Shaping a minibinder against the transcriptional activator DecR

The surface that the binder covered on its target, the DNA-binding transcriptional activator DecR, consisted of a helix lying beside the exposed edge of a β-strand. Nonpolar side chains lined the space between them, with charged ones along the rim.

Target sequence: MIDKTDRKLLALLQQDCTLSLNELAEAVNLTSTPCWKRIKRLEEEGIILGKVALLDGDKLGLSLTAFVRIKTQQHSSQWYQNFVAQVESFPEVLSFYRMAGEFDYLMQVQVADMKSYDNFYKKLVSAVPGLLDVTSNFAMERIKSTTHLPL

Starting binder, 66 residues: MSEEERGIRRVLTMTFREEDLEKAADEFFELAREMLRENPGYPISMEIRLREIGDGLYELRFEIRQ

Predicted starting complex, target first:
């Protein structure tokens, strides 16, 4: 179970995972050993998935965001398994969801420019037969994008 | 200007048979990039759509609104 101390540790870690064990322990009024045990348990339970750097895509030249909505009449488990496996392998795809409603799937794609999107688009439709109702809408402004969960 | 006040819509459409998808996509994206260069304002929306239109025919459509 996640208690208030665990939530505070998680909140601190998702803001800055470079905090030392001593800094984390002090922030939650623990000594180092019980703090370490809590963090270890949160890792072992799969609540903490890992630690990564956050990158500014615009400064790296990855400035084009597309939201791709797919409607399909394909219903076999073989088609679905291939589709998911192919999309999961594409580094351009940042998120991928099976949807309820008018569209069956939604993915978020990050690339440098329209030429890069062209290359991705052709790769997608070649790798997944039967993707014949695909709508790509481009984000004109990134107003908010965060990995932080509301703890 | 009336067009500036209402937004300007520009559309590129290409129809093709399924076996020609890769060739059509190559040509389509080249033309889409040309359309963006010729209309350098900030669009208020931008969309690419692929769909089946019947009888083994398919459509790629690129639309910008400014």
């Amino acid at each position: 179970m996640i208690d208030k101390t665990d939530r505070k540790l998680l909140a601190l870690l998702q803001q800055d995972c470079t905090l030392s064990l001593n800094e984390l322990a002090e922030a939650v009024n623990l000594t180092s050993t019980p703090c370490w045990k809590r963090i270890k348990r949160l890792e072992e339970e799969g609540i903490i998935l890992g630690k990564v750097a956050l990158l500014d895509g615009d400064k790296l030249g990855l400035s084009l965001t597309a939201f791709v909505r797919i409607k399909t009449q394909q219903h076999s488990s073989q088609w679905y398994q291939n589709f998911v496996a192919q999309v999961e392998s594409f580094p351009e795809v940042l998120s991928f969801y099976r949807m309820a409603g008018e569209f069956d799937y939604l993915m978020q794609v990050q690339v440098a420019d329209m030429k890069s999107y062209d290359n991705f688009y052709k790769k997608l439709v070649s790798a997944v037969p039967g993707l014949l109702d695909v709508t790509s809408n481009f984000a004109m402004e990134r107003i908010k994008s965060t990995t932080h969960l509301p703890l | 200007m009336s067009e500036e006040e209402r937004g300007i819509r520009r559309v590129l459409t290409m129809t093709f048979r399924e076996e020609d998808l890769e060739k059509a996509a190559d040509e389509f994206f080249e033309l889409a990039r040309e359309m963006l260069r010729e209309n350098p304002g900030y669009p208020i929306s931008m969309e690419i759509r692929l769909r089946e239109i019947g009888d083994g025919l398919y459509e790629l459509r690129f639309e910008i609104r400014q």

The binder laid its first helix against the target's helix and paired its second strand with the target's strand. All structures and effects on binding came from computer predictions, and none was measured. Each candidate was made from the best design so far, called the baseline, and compared with it.

The first candidate carried F29Y+Y58F. The binder's helix residue F29 had rested against target M114, Y117, D118 and Y121, and Y58, on its third strand, against target L132. The candidate was predicted to bind more weakly. No reliable complex emerged. A hydroxyl at position 29 may have been awkward to bury, but its effect could not be separated from the hydroxyl lost at 58.

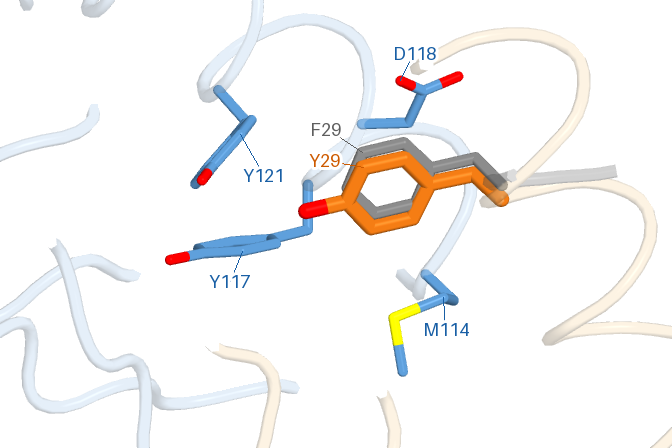
F29Y is shown with the old side chain gray, the new one orange, and target M114, Y117, D118 and Y121 blue. These views use one predicted model apiece and draw its polar contacts as dashes; the text follows the consensus of the predictions, so the two can differ.

L36Y+M46V altered binder residues that both touched target M114. L36 sat in the helix, while M46, on the pairing strand, also reached target F138 and M140. The changes were predicted to diminish binding greatly. The binder's placement was uncertain, though valine may have been too short, or tyrosine too bulky.

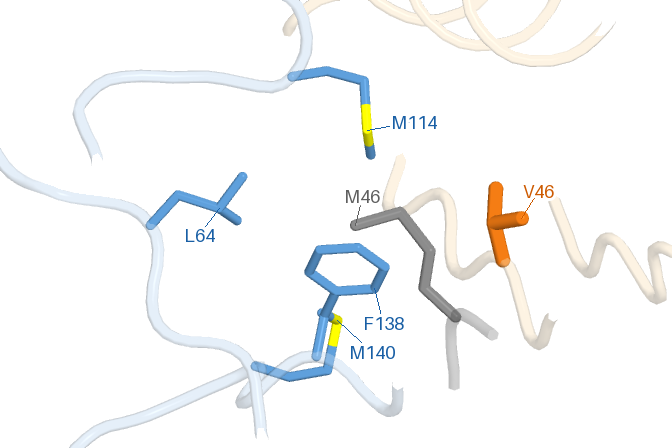
M46V is overlaid on the earlier pose beside target M114, F138 and M140.

F29N changed only the binder's ring that lay among target M114, Y117, D118 and Y121. This candidate was predicted to bind far more weakly. It gave no dependable structure, but a small, polar amide probably could not replace a broad nonpolar ring.

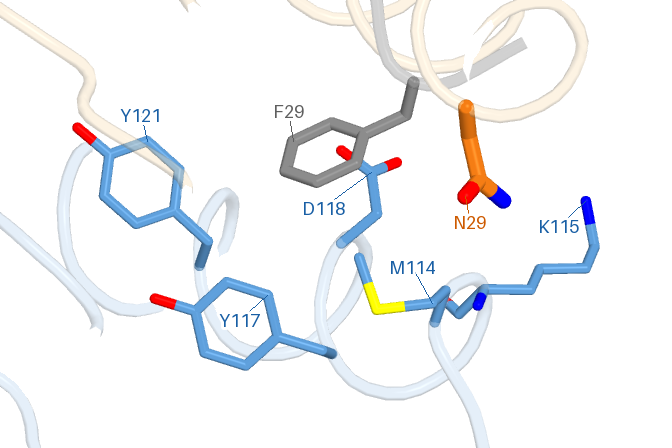
F29N appears with target M114, Y117, D118 and Y121.

L21V+F29S+E47H replaced the same ring, along with binder L21, which touched target V125, and E47, which touched target T135 and hydrogen-bonded to N137. The combination was predicted to diminish binding sharply. Its contacts could not be trusted. Losing the ring was a plausible cause, given F29N, although the other changes may have contributed.

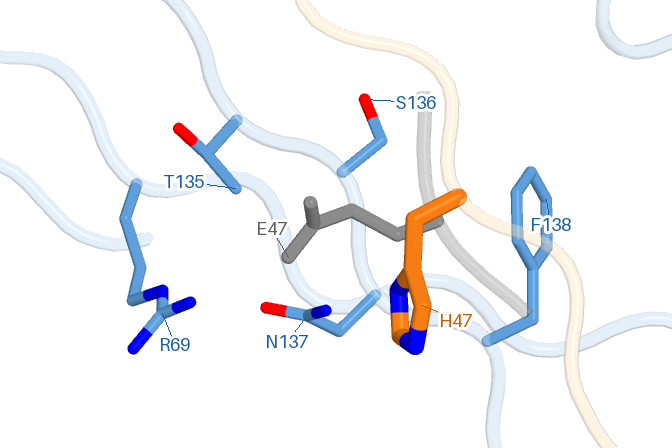
E47H is overlaid on the earlier pose near target R69, T135 and N137.

L21F altered the binder's helix residue that leaned on target V125. The candidate was predicted to bind more tightly and became the baseline. F21 kept that contact and also reached target K122, while binder L50 now met V125. The larger ring probably covered more nonpolar surface, including the hydrocarbon stem of the lysine.

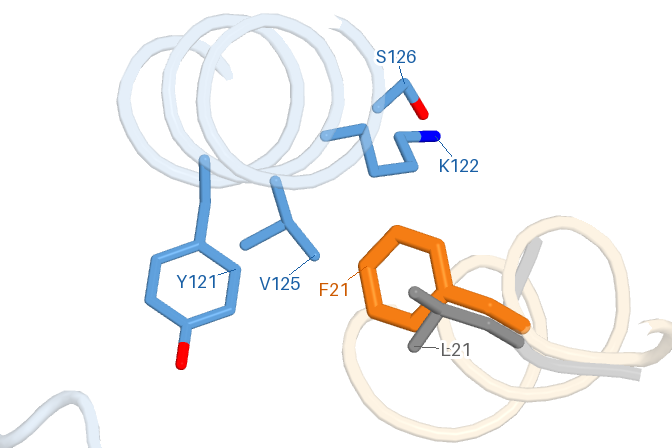
L21F is drawn beside target Y121, K122, V125 and S126.

In F21Y+E22P, the binder's F21 had lain against target K122 and V125, while E22 only grazed target S126. The pair was predicted to diminish binding greatly. No clear arrangement resulted. Proline, lacking a backbone NH, may have disturbed the helix, or the tyrosine hydroxyl may have fitted poorly.

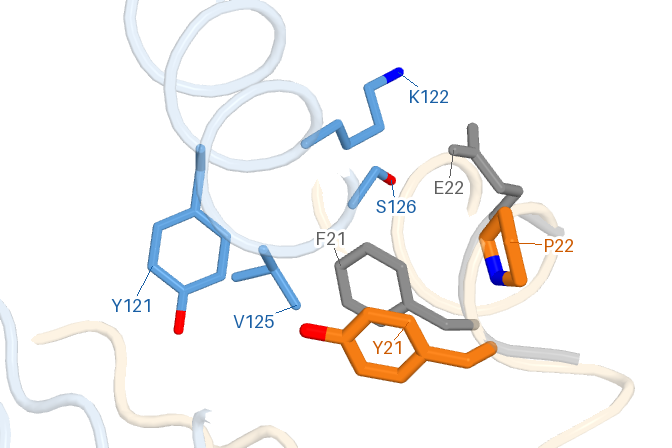
F21Y+E22P is overlaid on the earlier pose with target K122, V125 and S126.

E22S+M46F+E52N spanned the interface. Binder E22 had brushed target S126, M46 had met target M114, F138 and M140, and E52 had paired its backbone with target L132. The candidate was predicted to bind much more weakly. Its position remained unresolved, so crowding by a rigid ring at 46 was only one possible explanation.

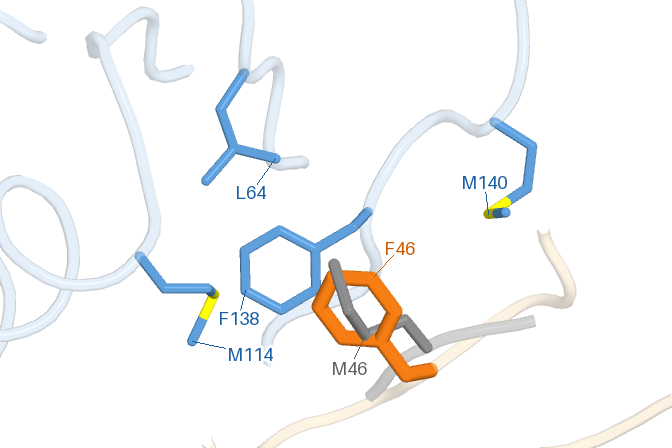
M46F is shown among target L64, M114, F138 and M140.

Next came R33K+Y42L+L50I. Binder R33 had touched target M114 and K115 and formed a salt bridge with D118, loop residue Y42 had hydrogen-bonded to the backbone of target M140, and strand residue L50 had touched target V125 and V134. These changes were predicted to diminish binding greatly. K33 and L42 scarcely reached the target, and I50 traded target V125 for Y121. Binder E52 and L60 also lost packing, suggesting a general loosening.

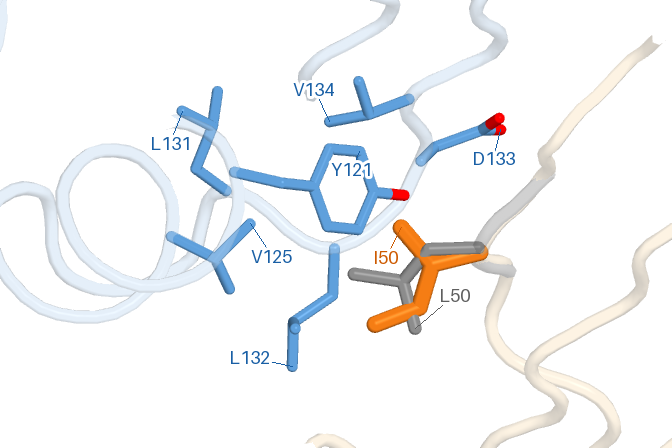
L50I appears with target Y121, V125 and V134.

I48S+L60M altered binder strand residues that both touched target Y121, with I48 also meeting Y117 and F138. The candidate was predicted to bind far more weakly. It could not be placed reliably. Serine would likely leave a polar gap among those aromatic rings, although its effect was not isolated.

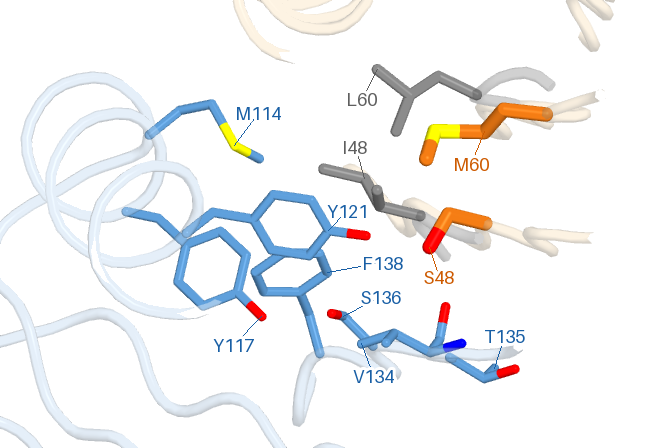
I48S+L60M is overlaid on the earlier pose near target Y117, Y121 and F138.

M46H+L60I replaced the binder's methionine beside target M114, F138 and M140 and its leucine beside target Y121. The pair was predicted to diminish binding severely. The new contacts were uncertain. A polar imidazole may have suited the greasy patch poorly, and isoleucine's branching may have altered the packing at 60.

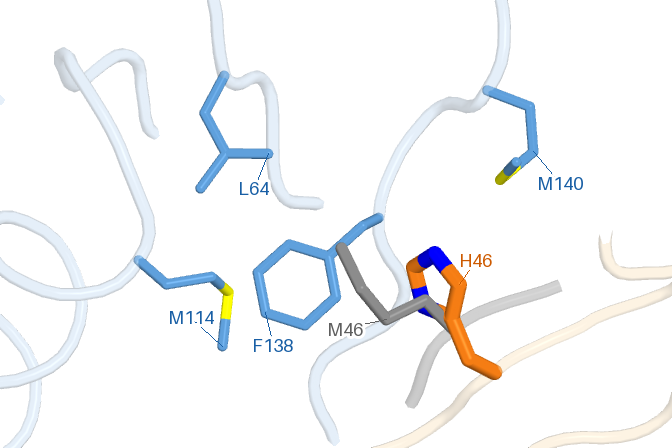
M46H is drawn with target L64, M114, F138 and M140.

In A25D+L36A+I44T, binder helix residues A25 and L36 had touched target K122 and M114 respectively, and strand residue I44 had skimmed target M140. The candidate was predicted to bind more weakly. D25 still touched K122 but lay near the negative target D118, A36 had no stable contact, and T44 remained marginal. Elsewhere, the binder's R33 lost its salt bridge, and F21 and M46 lost some packing. Repulsion and thinner packing probably outweighed the gains, which included a salt bridge from binder E47 to target R69.

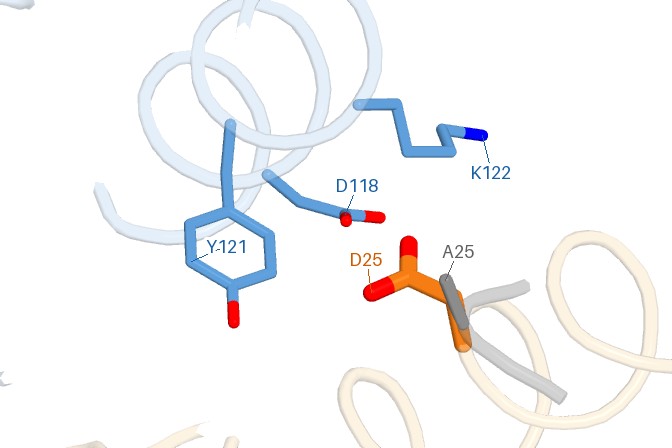
A25D is shown beside target D118, Y121 and K122.

M46L changed only the binder residue lying against target M114, F138 and M140. It was predicted to diminish binding. Leucine retained F138 and M140, including the backbone hydrogen bond to F138, but lost M114. Methionine's long, flexible chain apparently spanned this patch better than a branched one of similar size.

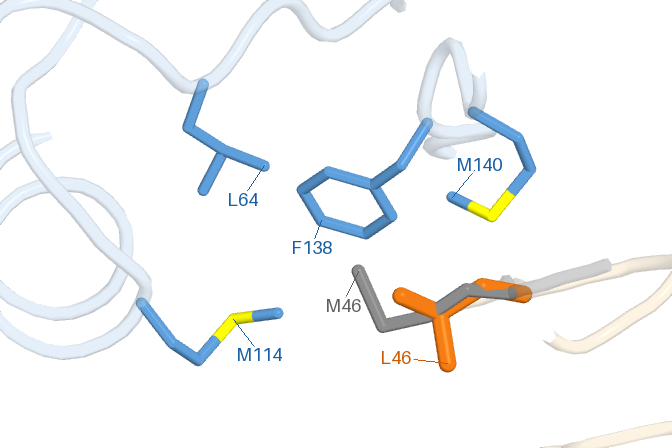
M46L appears among target L64, M114, F138 and M140.

I44L+M46Y+R49H ran along the binder's pairing strand. I44 had grazed target M140, M46 had occupied the nonpolar patch, and R49 had touched target T135 and formed a salt bridge with D133. The candidate was predicted to bind much more weakly. L44 stayed marginal, Y46 kept the packing but lost the backbone hydrogen bond to target F138, and H49 made only a hydrogen bond to D133. Binder P43 and E47 lost contacts too, so the strand may have been pushed out of alignment.

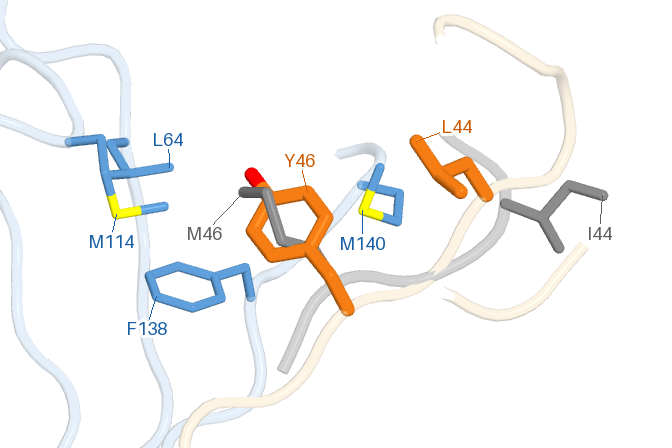
M46Y+I44L is drawn with target M114, F138 and M140.

E47Q+E52K replaced acidic residues on that strand. Binder E47 had touched target T135 and hydrogen-bonded to N137, while E52 had both packed and paired with target L132. The changes were predicted to boost binding and were carried forward. Q47 kept only T135, and K52 preserved the L132 contacts. Binder F29 regained target Y117, and L50 shifted its packing from target V134 to L131. Less negative charge near target D133 may have helped, but the contacts offered no clear explanation.

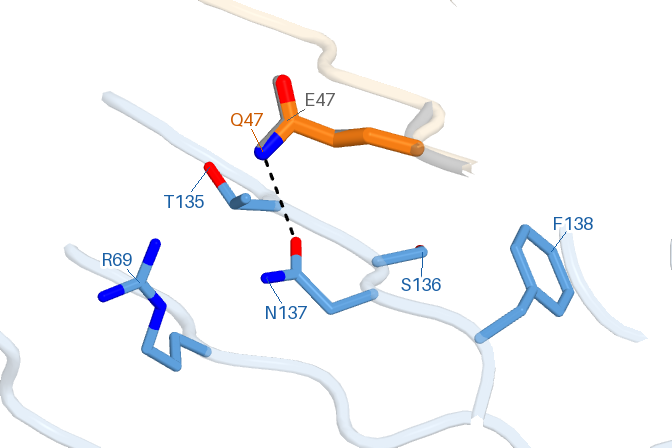
E47Q is shown near target R69, T135 and N137.

In L12I+R33I+P43I, the binder's first-strand L12 had made no lasting target contact, R33 had touched target M114 and K115 and bridged to D118, and loop residue P43 had touched target M140. The candidate was predicted to bind more tightly and became the baseline. I12 remained off the interface, and I33 and I43 kept the packing, though the salt bridge and binder Y42's contacts with M140 disappeared. Removing a positive charge beside K115 while still covering M114 may have compensated, but no change was tested alone.

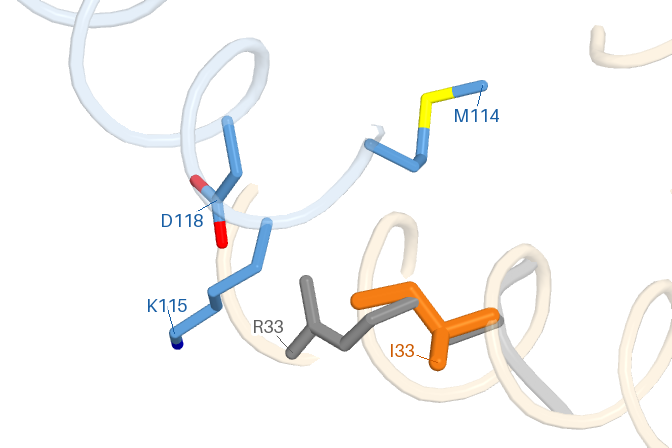
R33I appears with target M114, K115 and D118.

E22L altered a binder helix residue that only brushed target K122 and S126. The candidate was predicted to bind about as tightly, and the baseline stayed. L22 settled against K122, but this peripheral contact apparently added little.

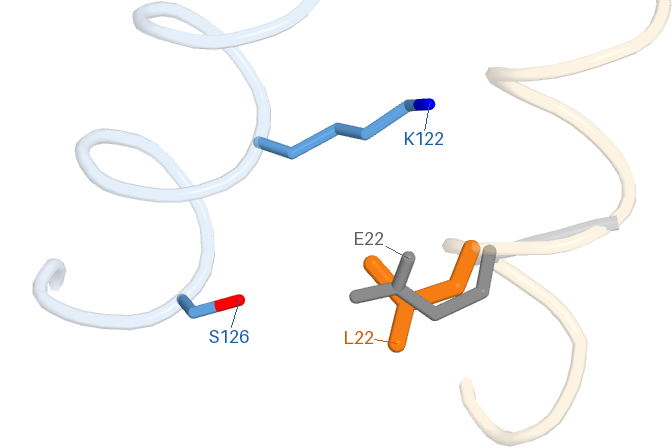
E22L is drawn beside target K122 and S126.

The best design carried L12I+L21F+R33I+P43I+E47Q+E52K. Its interface was modelled with confidence, and it was predicted to bind far more tightly than the start.

Final sequence: MSEEERGIRRVITMTFREEDFEKAADEFFELAIEMLRENPGYIISMQIRLRKIGDGLYELRFEIRQ

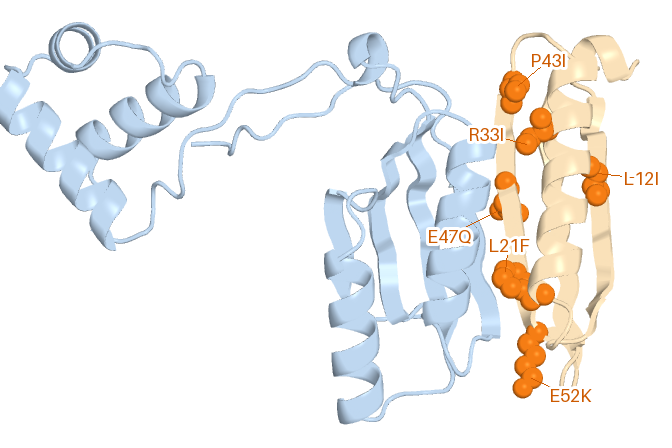
The whole final complex shows the target in pale blue, the binder in pale orange, and side chains that differ from the start as orange spheres.

Against DecR, the predictions favored a paired strand beside a closely fitted nonpolar core. The backbones of binder positions 46, 48, 50 and 52 bonded to target F138, S136, V134 and L132. Single changes supported phenylalanine at binder positions 21 and 29 and flexible methionine at 46. Evidence from combined changes, which was less certain, favored a small residue at 25, aliphatic ones at 33, 36, 43, 48, 50 and 60, arginine at 49 facing target D133, and glutamine and lysine at 47 and 52. The predictions argued against small polar residues in the core, rings or branched chains at 46, and an added acid near target D118.